# Mutating a minibinder against an ArsR-type domain from Bdellovibrionales

Target, an HTH arsR-type domain-containing protein from unclassified Bdellovibrionales: MVTNKNKYNCCSESSSDDIAAVRAADAELATLAKALGHPVRVHILRVLSQKQSCICGEIVEHVDGLAQSTVSQHLKILKEAGLIRGEIEGTSVCYCINLNGLKRLRVLISNV

Starting minibinder, 63 residues: SYSREEYARAARRLFRIFDEYGFDREEKKTAAFVVLLILAEADGDDDFDPEEAEKIAESYLSG

Predicted structure:
């Protein structure tokens, strides 16, 4: 149990900047967590995490039972959330874990 | 390392955030499970049971 030291500051001394920062952090956490809110996207991240390199070409070959358009939709969601990166390598797109995105997520979770 | 009660408090706060941002039931289930595993990993708790994280997440979906 955390007895917040600020509990003794029952007056309105909390700054509006602190409230805005908490709300911004919650929104950022929600965005990242929502990208994790689908089993296929969790599986994609697990596969990418287990590889020591990016996955190039048709990533659908690594995610059984789904149409390519469905896998592309999930990749877009993960990329827009910042959990993976896509880079052009020749004629292919290579997808990698975005370590900065995962680090940010861990920080946000730790502060919840 | 986090106690079981500390994980439960984190789960309550996460579900409040998820509800505010319009997560559906499946999104809450999957996201909470993964986030609790990430929290346990960040705490360095190699003994944390993934089934316990699933139980915690499901208790909030059920109740």
């Amino acid at each position: 149990m955390v007895t917040n030291k600020n509990k003794y500051n029952c007056c309105s001394e909390s700054s509006s900047d602190d409230i805005a920062a908490v709300r911004a952090a919650d929104a950022e956490l929600a965005t990242l967590a929502k990208a994790l809110g689908h089993p296929v996207r969790v599986h994609i991240l697990r596969v990418l995490s287990q590889k020591q390199s990016c996955i190039c070409g048709e990533i659908v070959e690594h995610v059984d039972g789904l149409a390519q358009s469905t896998v592309s939709q999930h990749l877009k969601i993960l990329k827009e959330a910042g959990l993976i990166r896509g880079e052009i390598e020749g004629t292919s797109v290579c997808y990698c874990i975005n370590l900065n995105g995962l680090k940010r997520l861990r920080v946000l979770i730790s502060n919840v | 390392s986090y106690s079981r009660e500390e994980y439960a408090r984190a789960a309550r706060r996460l579900f409040r955030i998820f509800d505010e941002y319009g997560f559906d039931r499946e999104e809450k289930k999957t996201a909470a499970f993964v986030v609790l595993l990430i929290l346990a990993e960040a705490d360095g708790d190699d003994d944390f049971d993934p089934e316990e994280a699933e139980k915690i997440a499901e208790s909030y979906l059920s109740g």

The site is mostly helical. The target offers nonpolar surface at Ala30, Ala33, Val42, Ile109 and Val112, along with the charged Arg23, Asp26, Lys34 and Arg106. The binder meets it with its first two helices and their connecting loop.

All structures here are computed, and calculation, not experiment, decides whether a mutation strengthens binding, weakens it or leaves it unchanged. Each candidate mutates the running best, initially the starting design. Residues belong to the binder unless assigned to the target.

## 1. Positions 2, 9, 23 and 30

Tyr2→Phe, Arg9→Tyr, Phe23→Leu and Thr30→Ala together score far below the start. Originally, loop residue Phe23 covers target Ala30, Ala33 and Lys34, while Thr30 in helix 2 meets target Gly37, His38 and Pro39. Shrinking both may leave gaps, but the candidate has no reliable modelled position in which to check this.

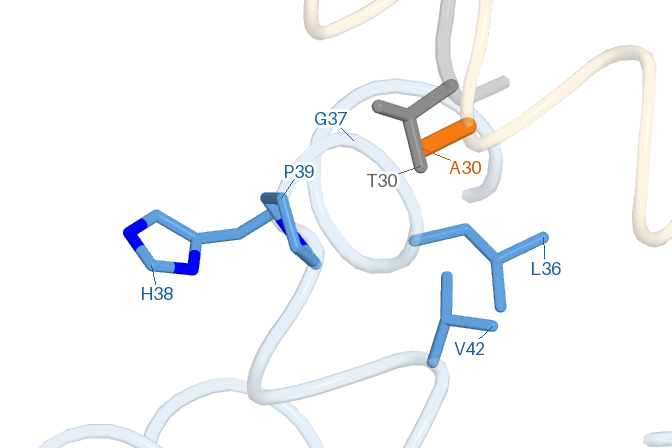
Thr30→Ala, with the old side chain gray, the new one orange, and target Leu36 to Pro39 and Val42 blue. Only one of the repeated predictions is pictured each time, with dashes for its possible hydrogen bonds; the text follows the consensus of the predictions, so the two can differ.

## 2. Positions 15, 41, 46 and 48

With Phe15→Ile, Glu41→Gly, Asp46→Glu and Phe48→Met, predicted affinity decreases sharply. Of the original residues, only Glu41 grazes the target, at Arg106, so contacts do not explain why the binder's placement becomes uncertain. Glycine may destabilize helix 2, or the phenylalanines may support the fold.

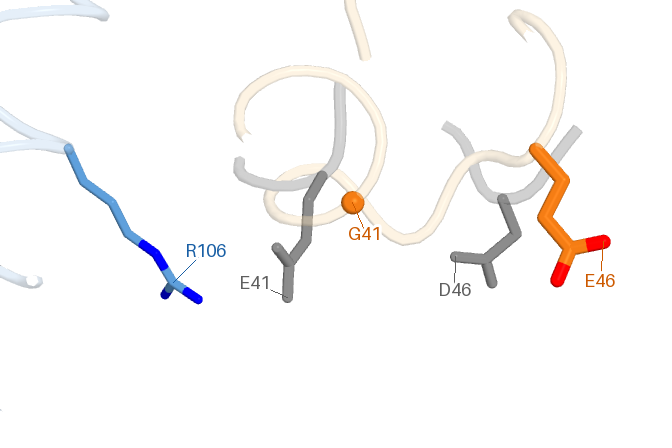
Glu41→Gly and Asp46→Glu, with target Arg106.

## 3. Positions 17 and 35

Ile17→Leu and Val35→Met are favored by the calculation, and this candidate becomes the running best. In helix 1, Leu17 keeps the contact with target Asp26 and adds target Leu29 and Ala30. Where Val35 meets only target Ile109, Met35 also reaches target Leu29, Ala33 and Leu105.

Methionine's long, flexible side chain plausibly fills nonpolar space beyond valine's reach, though either mutation could drive the gain. Elsewhere, Glu27 gains a salt bridge to target Lys34, and Ile38 reaches target Leu105.

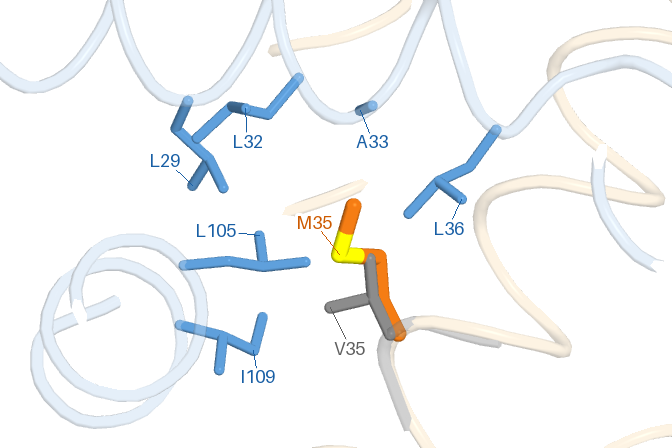
Val35→Met among target Leu29, Leu32, Ala33, Leu36, Leu105 and Ile109.

## 4. Positions 23, 27, 30 and 31

Phe23→Val, Glu27→His, Thr30→Trp and Ala31→Thr make the modelled interaction much weaker. No dependable complex emerges. Histidine removes the negative charge paired with target Lys34, and valine offers less surface than the Phe23 ring. Larger residues at 30 and 31 may also crowd target Gly37 and Ala33.

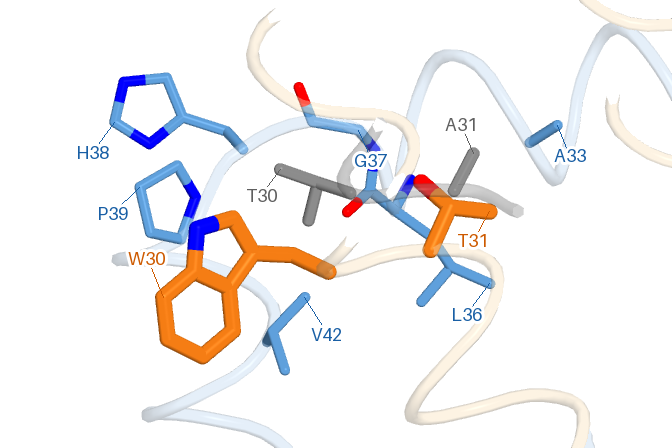
Thr30→Trp and Ala31→Thr, with target Ala33, Leu36 to Pro39 and Val42.

## 5. Positions 18, 20, 26 and 47

The candidate carrying Phe18→Met, Glu20→Arg, Glu26→Asp and Asp47→Pro scores far below the running best. Beforehand, helix 1 sets Phe18 against target Ala33 and pairs Glu20 with target Arg23, while Glu26 skims target Gly37. The ring and that charge pairing are removed, but the new arrangement is too uncertain to identify a cause.

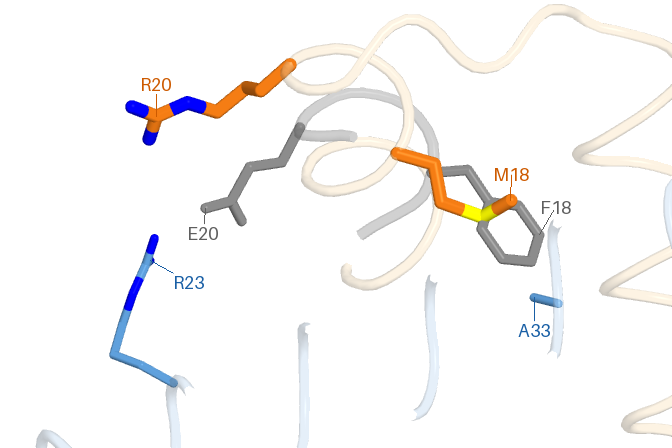
Phe18→Met and Glu20→Arg, overlaid on the earlier pose, with target Arg23 and Ala33.

## 6. Positions 17, 20, 23 and 35

Leu17→Ser, Glu20→Asp, Phe23→Leu and Met35→Lys are expected to reduce affinity greatly. Leu17 and Met35 both contact target Leu29 in the running best. A small polar serine and a charged lysine probably suit that hydrophobic surface poorly, although their contacts cannot be assigned.

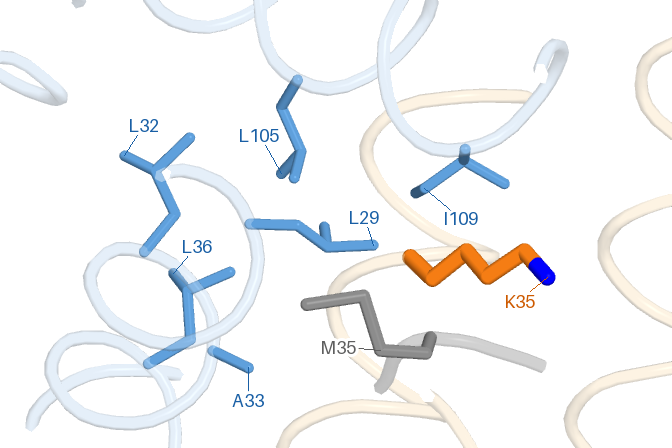
Met35→Lys among target Leu29, Ala33, Leu105 and Ile109.

## 7. Positions 37 and 62

Leu37→Trp with Ser62→Gly is strongly disfavored by the calculation. Neither original residue holds a steady contact. Trp37, in helix 2, now rests against target Arg46, but a salt bridge between Glu41 and target Arg106 disappears. The bulky ring may gain its contact by disturbing neighboring ones.

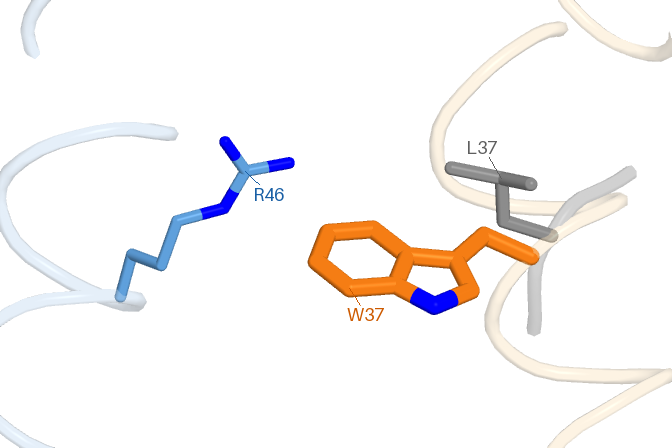
Leu37→Trp and target Arg46.

## 8. Positions 37 and 53

When Leu37→Trp accompanies Ala53→Val, predicted affinity decreases. Trp37 only brushes target Arg46, and Val53 in helix 3 stays off the interface. The bridge from Glu41 to target Arg106 is lost again, and Leu17 leaves target Ala30. The repetition implicates tryptophan without isolating it.

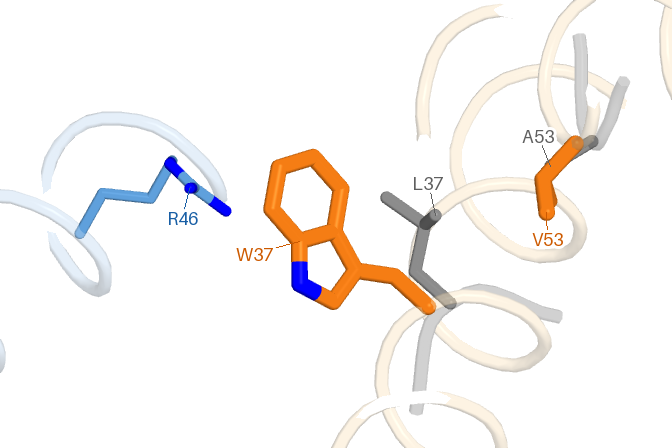
Leu37→Trp and Ala53→Val, with target Arg46.

## 9. Positions 9, 18, 23 and 31

Arg9→Lys, Phe18→Glu, Phe23→Met and Ala31→Met score far below the running best. Phe18, Phe23 and Ala31 all converge on target Ala33. Adding charge and redistributing bulk around this small nonpolar residue may spoil the fit, though the resulting geometry is unresolved.

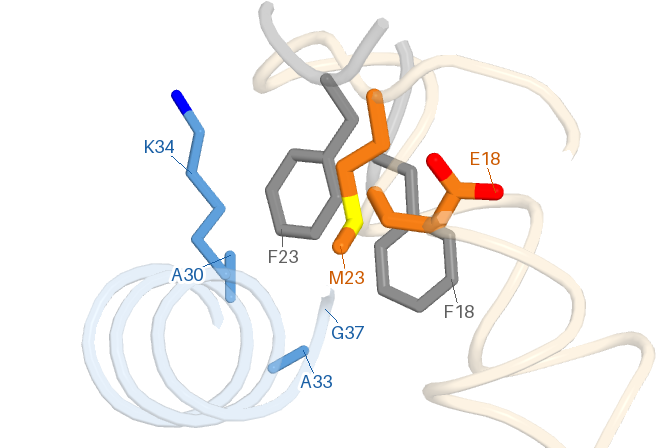
Phe23→Met and Phe18→Glu, with target Ala30, Ala33, Lys34 and Gly37.

## 10. Positions 18 and 37

After Phe18→Met and Leu37→Trp, the modelled interaction gets much weaker. The ring that meets target Ala33 is gone, and the binder cannot be placed reliably. Both mutations occur in earlier disfavored candidates, so their effects remain entangled.

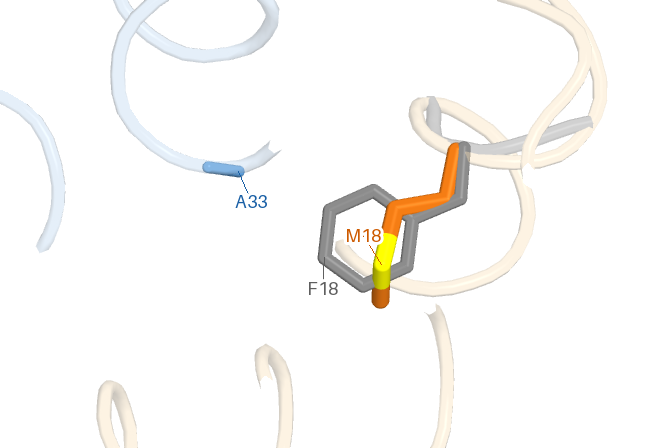
Phe18→Met and target Ala33.

## 11. Positions 26 and 27

Glu26→His and Glu27→Asn bring a large decrease in predicted affinity. In the running best, Glu26 hardly reaches the target, whereas Glu27 lies against target Gly37 and pairs with target Lys34. Losing that salt bridge is a plausible cause, although no trustworthy complex is available to confirm it.

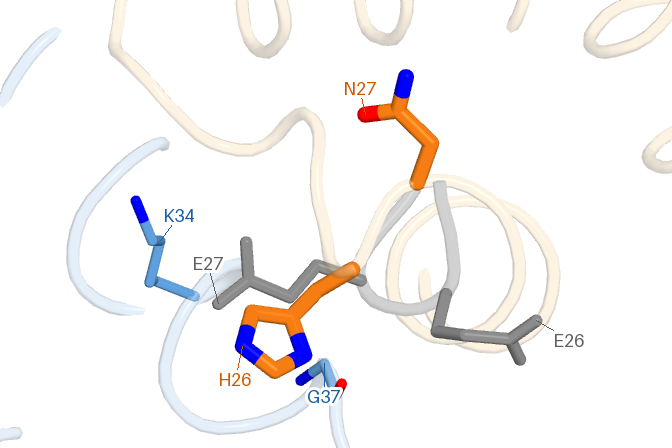
Glu27→Asn and Glu26→His, overlaid on the earlier pose, with target Lys34 and Gly37.

## 12. Positions 18, 20, 23 and 26

Phe18→Leu, Glu20→Asp, Phe23→Tyr and Glu26→Asp are heavily disfavored by the calculation. Each is chemically conservative, yet the binding geometry becomes uncertain. Aspartate may fall short of target Arg23, and the tyrosine hydroxyl may fit poorly where Phe23 covers target Ala30 and Ala33.

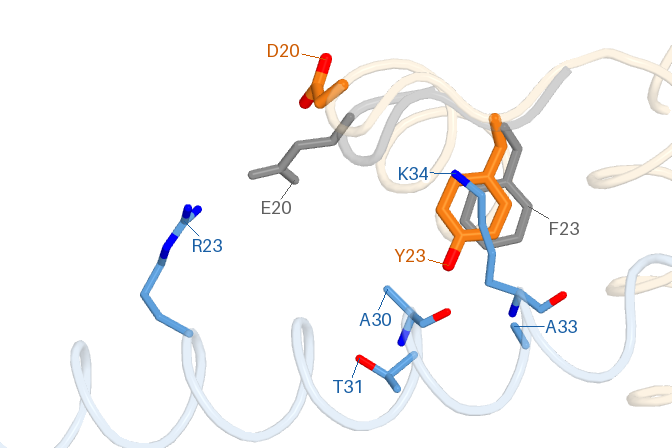
Phe23→Tyr and Glu20→Asp, overlaid on the earlier pose, with target Arg23, Ala30, Ala33 and Lys34.

## 13. Positions 14, 20, 23 and 35

Together, Leu14→Met, Glu20→Gln, Phe23→Leu and Met35→Asn are expected to reduce affinity substantially. Short, polar asparagine seems a poor substitute for Met35 among target Leu29, Leu105 and Ile109. Leu14's packing against target Val112 may also suffer, but the new contacts are undetermined.

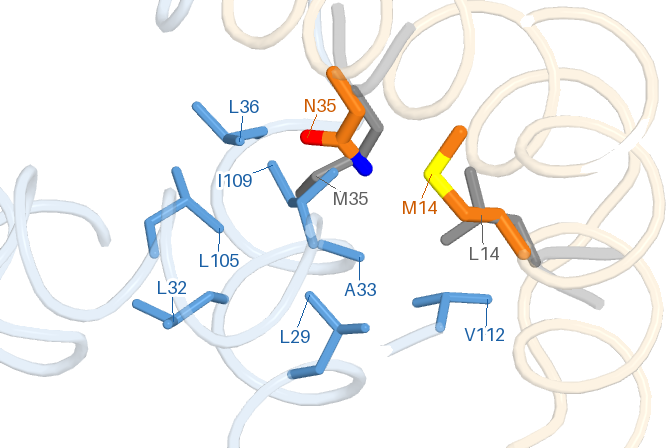
Met35→Asn and Leu14→Met, with target Leu29, Ala33, Leu105, Ile109 and Val112.

## 14. Positions 13 and 39

The pair Arg13→Leu and Leu39→Val scores far below the running best. Arg13 hydrogen-bonds to the backbone of target Val112, which a leucine side chain cannot do. Leu39 touches target Ile109, which shorter valine may miss. Either could explain the absence of a convincing complex.

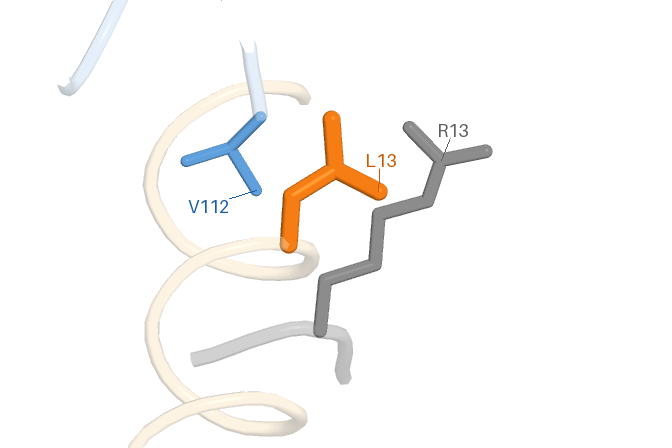
Arg13→Leu and target Val112.

## 15. Positions 10, 18, 20 and 43

With Ala10→Ile, Phe18→Met, Glu20→Arg and Asp43→Pro, predicted affinity increases, and all four mutations enter the running best. Position 20 switches salt-bridge partners from target Arg23 to target Asp26, matching its reversed charge. Ile10 lightly touches target Ile109 as well as Val112. Met18 gives up target Ala33, and position 43 remains off the interface.

Elsewhere, Ala31 and Val34 gain target Leu36, and Leu39 gains target Ser110. Leu17 loses target Ala30, and Met35 loses target Leu29 and Leu105. Candidate 5 also carries Met18 and Arg20, so the accompanying mutations appear to matter, and no single one can take the credit.

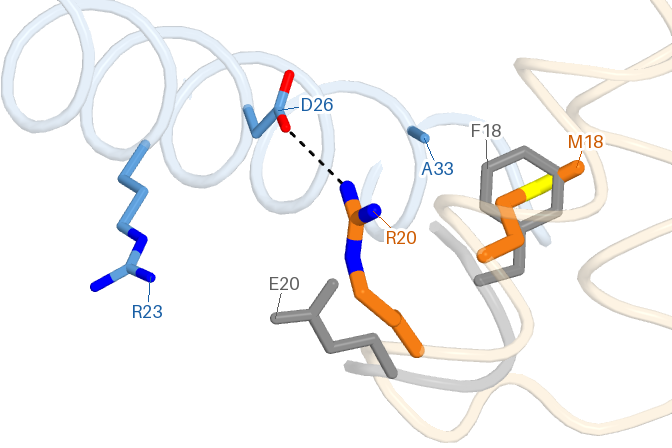
Glu20→Arg and Phe18→Met, with target Arg23, Asp26 and Ala33.

## 16. Positions 14, 17, 26 and 37

Leu14→Val, Leu17→Ala, Glu26→Thr and Leu37→Trp leave the modelled interaction much weaker than in the new running best. There, Leu14 meets target Ile109 and Val112, and Leu17 meets target Asp26 and Leu29. The candidate's placement is unclear, but shortening both probably reduces helix 1 packing, and Trp37 may again contribute.

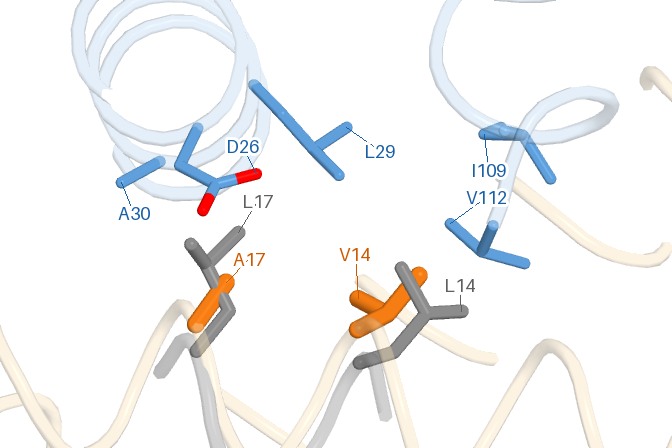
Leu17→Ala and Leu14→Val, with target Asp26, Leu29, Ala30, Ile109 and Val112.

## 17. Positions 14, 17, 30 and 38

The combination of Leu14→Ile, Leu17→Arg, Thr30→Leu and Ile38→Tyr is strongly disfavored by the calculation. No well-defined complex results. Arginine would bring charge near target Leu29, leucine could crowd target Gly37 and His38, and tyrosine may be too large for Ile38's place against target Leu105, Arg106 and Ile109.

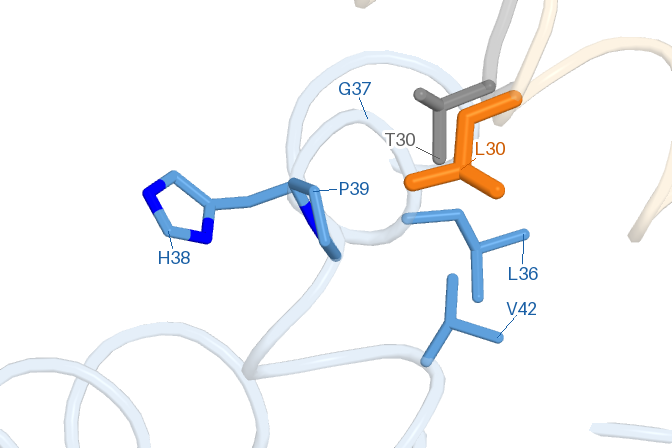
Thr30→Leu, with target Leu36 to Pro39 and Val42.

## 18. Positions 17, 21, 27 and 34

For Leu17→Val, Tyr21→Phe, Glu27→Lys and Val34→Glu, predicted affinity decreases steeply. Phenylalanine lacks the hydroxyl for Tyr21's hydrogen bond to the backbone of target Ala27. Lys27 could repel target Lys34, and Glu34 puts charge where valine meets target Leu36 and Val42. Without a reliable structure, these remain possibilities.

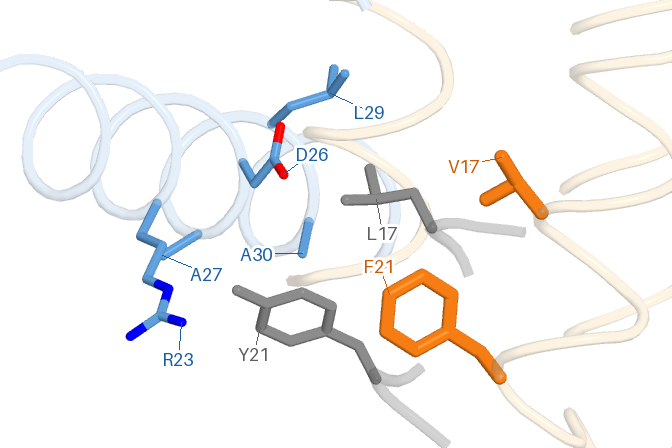
Tyr21→Phe and Leu17→Val, overlaid on the earlier pose, with target Asp26, Ala27, Leu29 and Ala30.

## The final design and the target's preferences

Candidate 15 is the overall best and scores far above the start in the calculation. It carries Ala10→Ile, Ile17→Leu, Phe18→Met, Glu20→Arg, Val35→Met and Asp43→Pro.

Final sequence: SYSREEYARIARRLFRLMDRYGFDREEKKTAAFVMLLILAEAPGDDDFDPEEAEKIAESYLSG

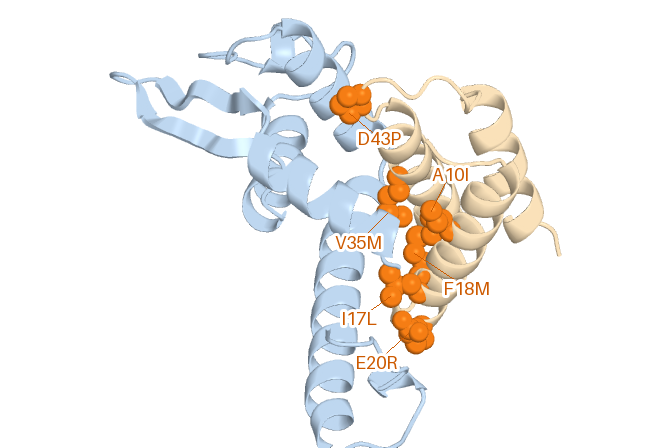
The final complex, with the target pale blue, the binder pale orange, and side chains that differ from the start as orange spheres.

The predictions favor a hydrophobic face spanning helices 1 and 2. Leu14, Met35, Ile38 and Leu39 gather around target Ile109, Leu17 reaches target Leu29, and aromatic Phe23 covers target Ala30 and Ala33. Compact Thr30, Ala31 and Val34 fit along target Leu36 to His38. Polar anchors complete the interface: Arg13 and Tyr21 hydrogen-bond to the target backbone, Arg20 pairs with target Asp26, and Glu27 with target Lys34.

Because the mutations come in groups, rules for single positions are inferences. On that basis, the predictions argue against polar or charged residues at 17, 34 and 35, shorter side chains at 14, 17 and 39, and added bulk at 30, 31 and 38. They also favor keeping Phe23 and the acid at 27, and avoiding tryptophan at 37.